# Antibody replacements at a loop of a KaiB domain-containing protein

A phenylalanine in a surface loop marked the centre of this site on a KaiB domain-containing protein from Betaproteobacteria. All structures and binding outcomes described here were computed predictions, and none was measured experimentally.

Target: MSTRQPVFKFRLYVADDSLNSAQAQANLRALCRDRLPGRHEVEVVDVFVQPQRALSDGVFLTPTLVKLAPLPQQVIVGTLSHTETVLQALGLESPEP

Starting antibody Fv: VH: QVQLVQSGAEVKKPGASVKVSCKASGYTFTRHIINWMRQAPGQGLEWMGWIIPAYGKPTYADKFQGRVTFTLDTSISTAYMELSRLRSDDTAVYYCARTDLEIRAFLFDKWGQGTLVTVSS VL: DVVMTQSPLSLPVTLGQPASISCRSSQSLLYANGISLLHWYLQKPGQSPQLLIYLASKRAWGVPDRFSGSGSGTDFTLKISRVEAEDVGVYYCMQGYYSPDTFGQGTKLEIK

Here is the predicted structure of the unmutated complex.
């Protein structure tokens, strides 16, 4: 019997209005809508607003997605445009056709 | 036209202090990190630490902790490095360099021209 | 501290011939997505260093495509496909993953 599915906790590090950061936000939103309806929490951290936060978290590049939960923690750099690779890294592989 | 222009060469005696300036132009000062490096004559490069103009909080390499101070004057887009209790092995060219705050992988995409500090006994 | 070891330290090359410089890190520089936090700088005679290659393989703005970088994790290579006179200087690799940032010893490229 299935009891409950895990809630995915994400943090997306961005650089304010950069094109790559906007693309990453859009792609993450679509992924969460399509694969994790009601099972996601997303925090967006802007490195120009909170630079110390990105430094203390060991984030070297933006945009960067960190899956904080469920463990293990995963780090994905870039615009999140290669959908199959992102889903595989998050443990959300596409269903078989 | 991104530039980092440093102050001129200095000759100091052991035990003195030196303060090197690094004036930035051609970019938004608060969107980058300022790093400091040095290079002793005929030697390689050594990272001394950084400061984030958006925050004003410095980070020092352990080797220099207690002897070096990084400061800013954001009104003139200028960073400063002060090294105290100088010794003869502090003789080096001192460089400032910037790192893009978005790509902090500590790549140094623009460097100042360098400031020779000579410590002679 | 992470030790960066370059080879060779002295590299005499005939104009127009290829050159290759290796850099080894004592710790893995692999960050994410196959990205390694390894950079190459060229210090031409009498000049400050200039960024040449970043993130192991990406050319900095204005760098000719005869320069290429490769490698991942701990082992990295800089290649020049055809050496020109303006390529003379000291090449440094640097790791940007661990504090403090550390540089290789340098490779002096000279025309023989």
């Amino acid at each position: 019997m299935s009891t409950r599915q895990p809630v995915f906790k994400f943090r997306l590090y961005v650089a304010d209005d950069s094109l790559n950061s906007a693309q990453a936000q859009a792609n993450l939103r679509a992924l969460c809508r399509d694969r994790l309806p009601g099972r996601h929490e997303v925090e967006v951290v802007d490195v120009f607003v909170q630079p110390q936060r990105a430094l203390s978290d060991g984030v070297f590049l933006t945009p960067t997605l960190v899956k904080l939960a469920p463990l293990p923690q995963q780090v994905i750099v870039g615009t999140l445009s290669h959908t199959e690779t992102v889903l595989q890294a998050l443990g959300l592989e596409s269903p078989e056709p | 036209q991104v530039q980092l222009v440093q102050s001129g060469a200095e000759v100091k005696k052991p035990g003195a202090s030196v303060k090197v300036s690094c004036k930035a132009s051609g970019y938004t000062f608060t969107r980058h990190i300022i790093n400091w490096m040095r290079q002793a004559p005929g030697q390689g490069l050594e990272w001394m630490g950084w400061i984030i103009p958006a925050y004003g909080k410095p980070t020092y390499a352990d080797k220099f902790q207690g002897r070096v101070t990084f400061t800013l004057d954001t009104s003139i887009s200028t960073a400063y490095m002060e090294l105290s209790r100088l010794r003869s092995d502090d003789t080096a060219v001192y460089y400032c360099a910037r790192t893009d705050l978005e790509i902090r992988a500590f790549l140094f995409d623009k460097w100042g021209q360098g400031t020779l500090v000579t410590v002679s006994s | 501290d992470v030790v960066m070891t370059q080879s060779p330290l002295s590299l005499p090359v005939t104009l127009g011939q290829p050159a290759s410089i290796s850099c080894r890190s004592s710790q893995s520089l692999l960050y994410a997505n196959g990205i390694s936090l390894l950079h190459w700088y060229l210090q031409k005679p009498g000049q400050s260093p200039q960024l040449l290659i970043y993130l192991a393989s990406k050319r900095a703005w204005g760098v000719p495509d005869r320069f290429s970088g490769s490698g991942s994790g701990t082992d990295f290579t800089l290649k020049i496909s055809r050496v020109e006179a303006e390529d003379v200087g000291v090449y440094y690799c640097m790791q940007g993953y661990y504090s403090p940032d550390t540089f290789g010893q340098g490779t002096k490229l000279e025309i023989k």

HC and LC mark the antibody's heavy and light chains, each numbered sequentially; residues without a prefix belong to the target. Initially, CDR-H3 hydrogen-bonded to the backbone of that phenylalanine, Phe60, and of Thr62. CDR-H2 met the helix at Pro51, Gln52 and Leu55, while CDR-L1 reached the strand from Val75 to Val77. Each candidate was built from and compared with the incumbent, the best design so far.

## HC Ile103Met + LC Leu55Lys + LC Tyr97Arg

HC Ile103 and LC Leu55 lay against Leu61, and LC Tyr97 against Phe60. The candidate was predicted to bind far worse. No reliable pose emerged, although placing lysine's charge beside nonpolar Leu61 may have been costly.

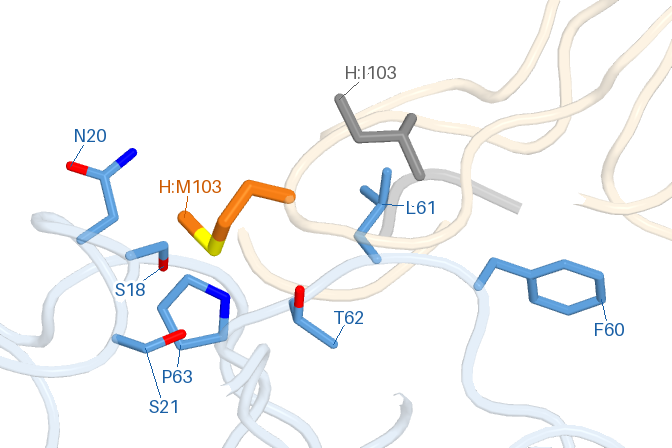
HC Ile103Met is overlaid on the earlier pose near Leu61 and Thr62, with the old side chain gray, the new one orange and target residues blue. Only one of the repeated predictions is pictured each time, with dashes for its possible hydrogen bonds; the description keeps to bonds found in a majority of the models.

## HC Glu102Ala + HC Ile103Asn + HC Phe106Glu

HC Glu102 touched Ala15 and hydrogen-bonded through its backbone to Thr62. HC Ile103 contacted Leu61, while HC Phe106 had no steady partner. The modelled interface improved, and this candidate became the incumbent.

HC Ala102 kept the Thr62 bonds and met Phe48. HC Asn103 retained Leu61 and added a hydrogen bond to the Thr62 backbone, HC Glu106 reached Phe60, and LC Tyr31 gained a bond to the Gly58 backbone. Extra hydrogen bonding and removal of a charge near Phe48 plausibly helped, but no replacement was tested alone.

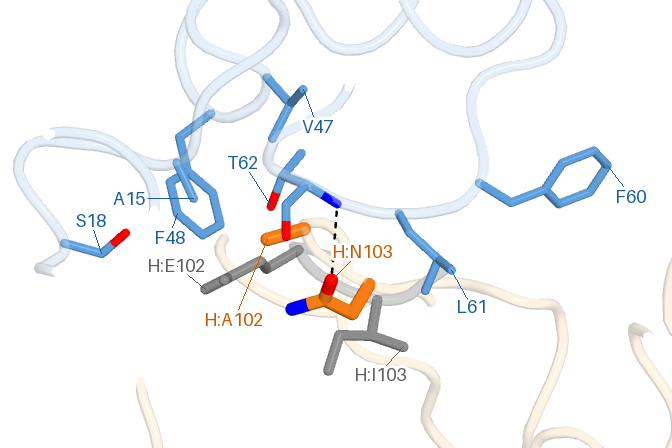
HC Glu102Ala + HC Ile103Asn are shown with Ala15, Phe48, Leu61 and Thr62.

## HC Leu101Ser + LC Ala32Tyr + LC Leu37Asn

HC Leu101 rested on Phe48 and Pro51, LC Ala32 on Val75, and LC Leu37 on Phe60. The modelled interface deteriorated sharply, leaving no trustworthy pose. Exchanging two leucines for polar residues probably sacrificed hydrophobic contact, and the tyrosine may have crowded the strand.

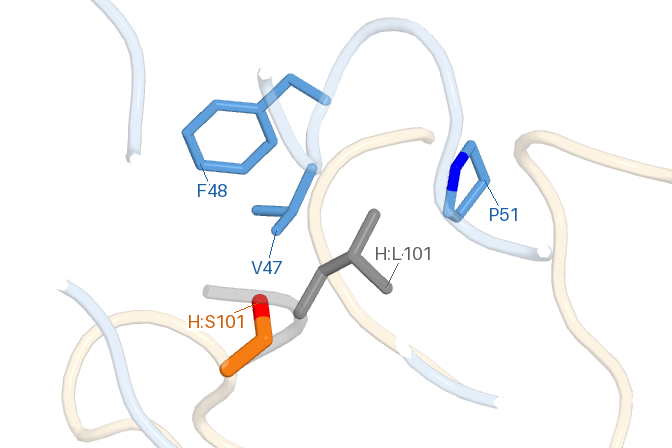
HC Leu101Ser is overlaid on the earlier pose beside Val47, Phe48 and Pro51.

## HC Ala102Thr + HC Asn103Trp + LC Gly96Trp

HC Ala102 and HC Asn103 bonded to Thr62 and touched Phe48 and Leu61, respectively; LC Gly96 grazed Phe60. Predicted binding was much worse. The antibody could not be placed confidently, perhaps because two tryptophans needed more room than the loop allowed.

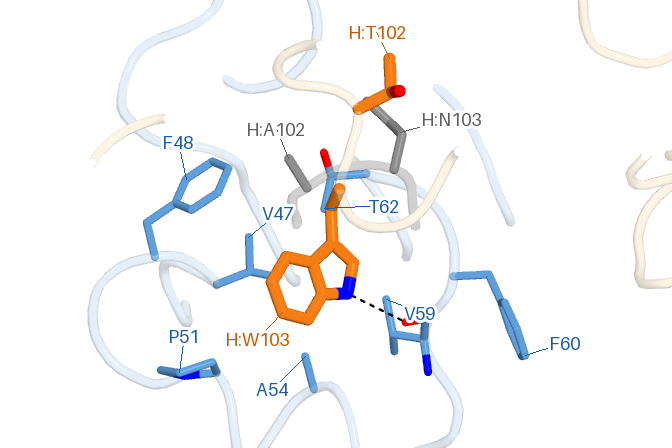
HC Asn103Trp + HC Ala102Thr appear with Phe48, Phe60 and Thr62.

## LC Ala32Val + LC Asn33Gln + LC Tyr97Arg

LC Ala32 touched Val75, LC Asn33 contacted Val77 and bonded to its backbone, and LC Tyr97 leaned on Phe60. This candidate was predicted to bind better and took over as incumbent.

LC Val32 stayed on Val75, while LC Gln33 kept the Val77 interactions and added Ile76. LC Arg97 only brushed Phe60, and HC Ile52 picked up Pro51. Modestly larger side chains may have fitted the hydrophobic strand more closely, though individual contributions remained unresolved.

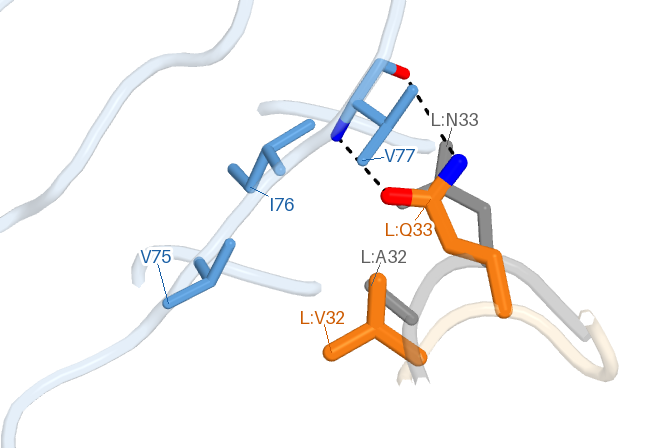
LC Asn33Gln + LC Ala32Val are shown beside Val75, Ile76 and Val77.

## HC Ala54Leu + HC Ala105Gly + LC Leu38Phe

HC Ala54 skimmed Phe48 and Pro51, HC Ala105 touched Leu61, and LC Leu38 made no lasting contact. Predicted binding was essentially unchanged, so the incumbent stayed. HC Leu54 settled against Phe48 and Pro51, but HC Gly105 scarcely reached the loop and HC Ile52 lost Pro51. Gains and losses may have cancelled.

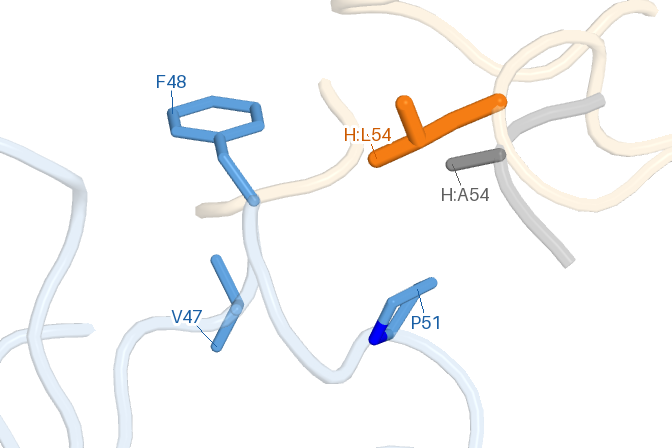
HC Ala54Leu is drawn with Val47, Phe48 and Pro51.

## HC Tyr55Ile + HC Lys57Ser + HC Ala105Gly

HC Tyr55 met Gln52 and HC Ala105 met Leu61; HC Lys57 had no consistent partner. The modelled interface held about level, and the replacements were not kept. HC Ile55 contacted Pro51 and Gln52, HC Gly105 traded Leu61 for a backbone bond with Phe60, and HC Ile52 again lost Pro51. These looked like roughly even exchanges.

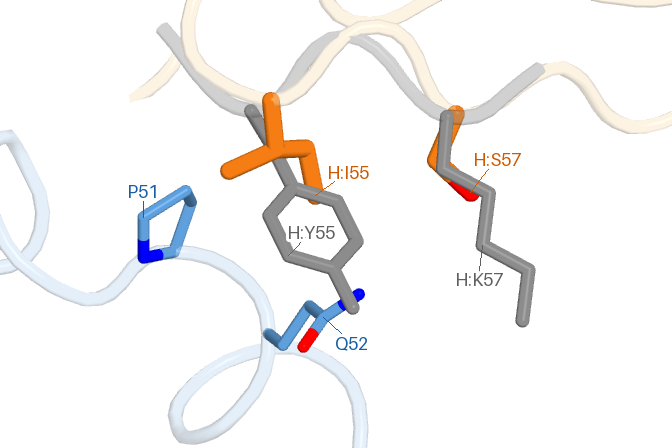
HC Tyr55Ile + HC Lys57Ser appear with Pro51 and Gln52.

## HC Arg31Lys + HC Arg104Leu + LC Tyr31Val

HC Arg31 formed a salt bridge with Asp16 and touched Phe48. HC Arg104 lay across Leu55 and Phe60, bonding to the backbone at Val59 and Phe60. LC Tyr31 also touched Phe60 and bonded to the backbone there and at Gly58. The candidate was predicted to bind far worse and gave no dependable pose. A likely factor was that leucine and valine side chains cannot form hydrogen bonds.

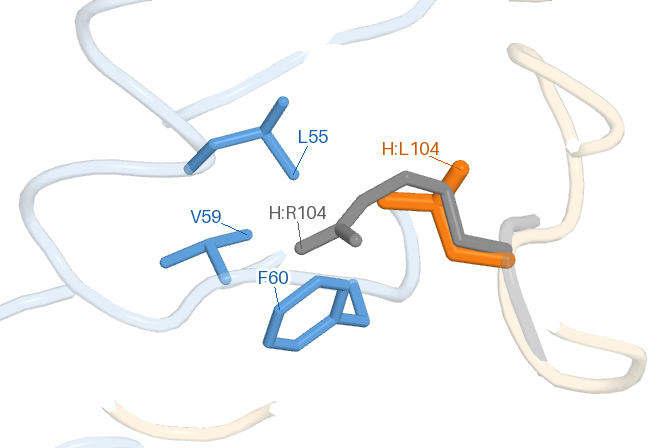
HC Arg104Leu is shown with Leu55, Val59 and Phe60.

## HC Ala102Ser + HC Arg104Glu + LC Tyr31Trp

HC Ala102 engaged Phe48 and Thr62, while HC Arg104 and LC Tyr31 together held the backbone from Gly58 to Phe60. A large deterioration of the modelled interface followed.

HC Ser102 preserved alanine's contacts, but HC Glu104 hardly touched the loop. LC Trp31 spread over Val59, Phe60, Leu61 and Val77 without tyrosine's hydrogen bonds. Broader packing apparently could not make up for lost bonds, and glutamate cannot donate to backbone carbonyls as arginine can.

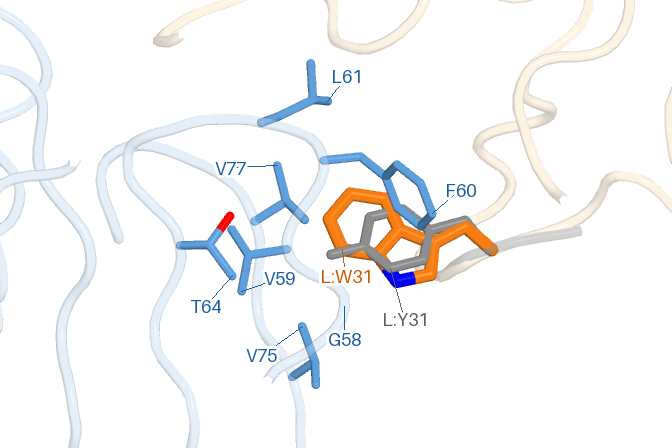
LC Tyr31Trp is drawn with Gly58, Val59, Phe60, Leu61 and Val77.

## HC Leu101His + HC Arg104Ser + LC Arg97Gly

HC Leu101 covered Phe48 and Pro51, HC Arg104 spanned Leu55, Val59 and Phe60, and LC Arg97 grazed Phe60. Binding was predicted to be much worse. HC His101 bonded to the backbone at Val47 and Pro51 but left Phe48, HC Ser104 kept only the Phe60 backbone bond, and LC Gly97 remained marginal. Losing arginine's reach and leucine's packing probably outweighed the new bonds.

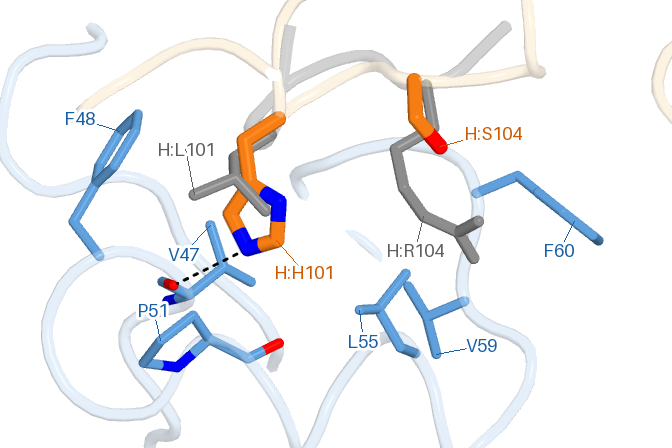
HC Leu101His + HC Arg104Ser appear with Val47, Phe48, Pro51, Leu55 and Phe60.

## HC Tyr55Gly + HC Leu101Ile + HC Arg104Leu

HC Tyr55 touched Gln52, HC Leu101 sat on Phe48 and Pro51, and HC Arg104 engaged Leu55, Val59 and Phe60. The modelled interface deteriorated. HC Gly55 made no steady contact, and HC Ile101 shifted to Val47 and Phe48. HC Leu104 held only Phe60, to which LC Tyr31 lost its hydrogen bond. Reduced hold on both helix and loop was the likely cost.

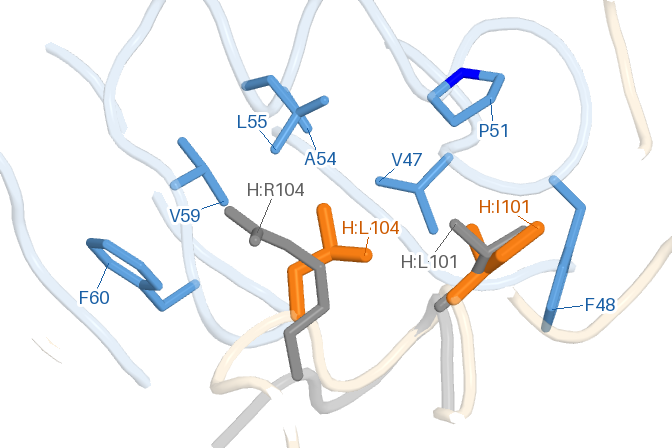
HC Arg104Leu + HC Leu101Ile are shown with Val47, Phe48, Leu55, Val59 and Phe60.

## HC Ala102Met + LC Tyr31Glu + LC Leu37Ser

HC Ala102 adjoined Phe48 and Thr62. LC Tyr31 and LC Leu37 both contacted Phe60, with the tyrosine also bonding to the loop backbone. This combination was predicted to bind far worse. Without a credible pose the cause was uncertain, but Phe60 may have lost its nonpolar cover.

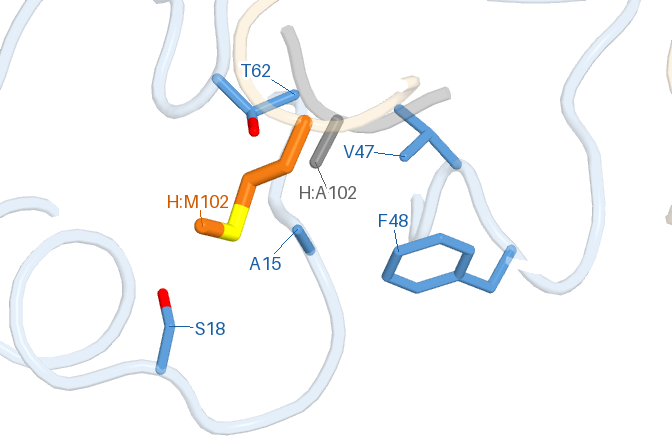
HC Ala102Met is drawn with Ala15, Phe48 and Thr62.

## HC Ala102Gly + LC Val32Trp + LC Arg97Ser

HC Ala102 met Phe48 and Thr62, LC Val32 rested on Val75, and LC Arg97 brushed Phe60. The modelled interface deteriorated greatly. HC Gly102 kept the Thr62 bonds but lost Phe48, while LC Trp32 and LC Ser97 retained their predecessors' contacts. Elsewhere, HC Ile52 lost Pro51 and LC Tyr31 its Gly58 bond. These modest changes did not fully explain the drop; glycine's flexibility or tryptophan's bulk may have contributed.

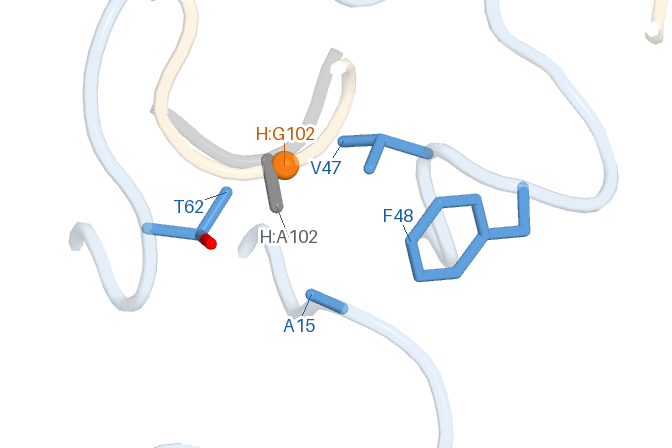
HC Ala102Gly appears with Ala15, Val47, Phe48 and Thr62.

## HC Arg31Glu + HC Leu101Ile + LC Val32Trp

HC Arg31 paired with Asp16 and touched Phe48, HC Leu101 covered Phe48 and Pro51, and LC Val32 met Val75. Predicted binding came out far worse. HC Glu31 kept Phe48 without the salt bridge, HC Ile101 held only Pro51, and LC Trp32 touched Thr64, Val75 and Val77. Repulsion from Asp16 was a plausible cause, though not an isolated one.

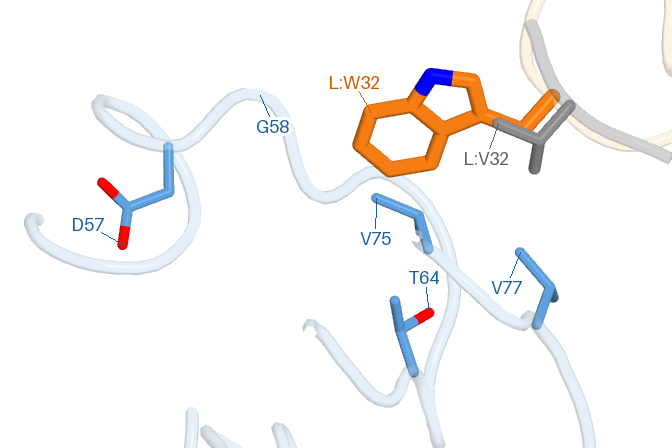
LC Val32Trp is shown with Thr64, Val75 and Val77.

## HC His32Tyr + HC Tyr55Ile + LC Leu37Ile

HC His32 had no steady contact, HC Tyr55 touched Gln52, and LC Leu37 touched Phe60. The candidate was predicted to bind about as well as the incumbent, which was retained. HC Tyr32 remained unengaged, HC Ile55 contacted Pro51 and Gln52, and HC Lys57 reached Gln52. Those gains may have offset the withdrawal of LC Ile37 from Phe60.

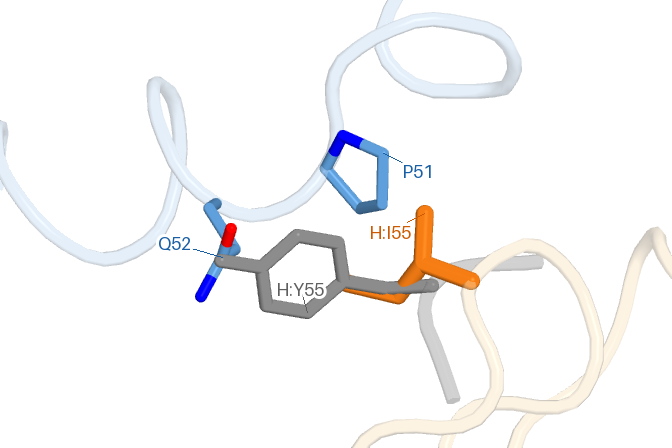
HC Tyr55Ile is drawn beside Pro51 and Gln52.

## The resulting design and the target's preferences

The best design carried HC Glu102Ala + HC Ile103Asn + HC Phe106Glu + LC Ala32Val + LC Asn33Gln + LC Tyr97Arg. It was predicted to bind far better than the start, with a confidently modelled interface. The HC Asn103 hydrogen bond and HC Glu106 contact were no longer evident, leaving their importance doubtful.

Final Fv: VH: QVQLVQSGAEVKKPGASVKVSCKASGYTFTRHIINWMRQAPGQGLEWMGWIIPAYGKPTYADKFQGRVTFTLDTSISTAYMELSRLRSDDTAVYYCARTDLANRAELFDKWGQGTLVTVSS VL: DVVMTQSPLSLPVTLGQPASISCRSSQSLLYVQGISLLHWYLQKPGQSPQLLIYLASKRAWGVPDRFSGSGSGTDFTLKISRVEAEDVGVYYCMQGRYSPDTFGQGTKLEIK

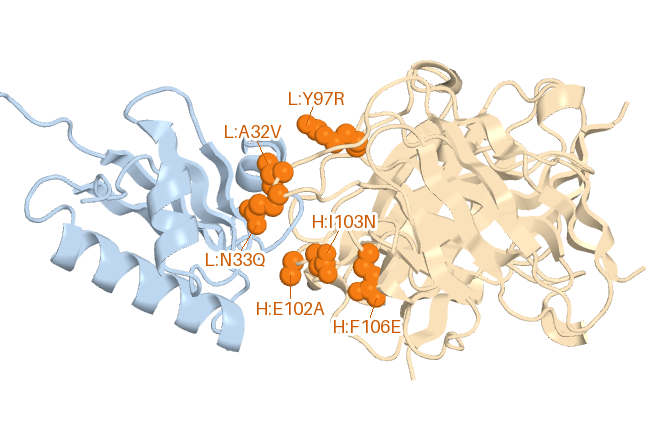
The final complex shows the target in pale blue, the binder in pale orange and side chains that differ from the start as orange spheres.

The predictions favored hydrogen bonds to the target backbone between Gly58 and Thr62, surrounded by hydrophobic packing. HC Arg104 and LC Tyr31 supplied both, and every candidate replacing either fared worse, always alongside other replacements. Around Phe48, the preferred set was a small HC Ala102, a nonpolar HC Leu101 and a positive HC Arg31 facing Asp16. The strand suited moderately sized LC Val32 and hydrogen-bonding LC Gln33, while HC Trp50 and HC Ile52 covered Leu55.

Nonpolar alternatives at HC positions 54 and 55 and LC position 37 appeared tolerated without net gain. The predictions disfavored combinations that put an acid opposite Asp16, polar residues at HC position 101 or LC position 37, or tryptophans against the loop or strand, even where these added contacts.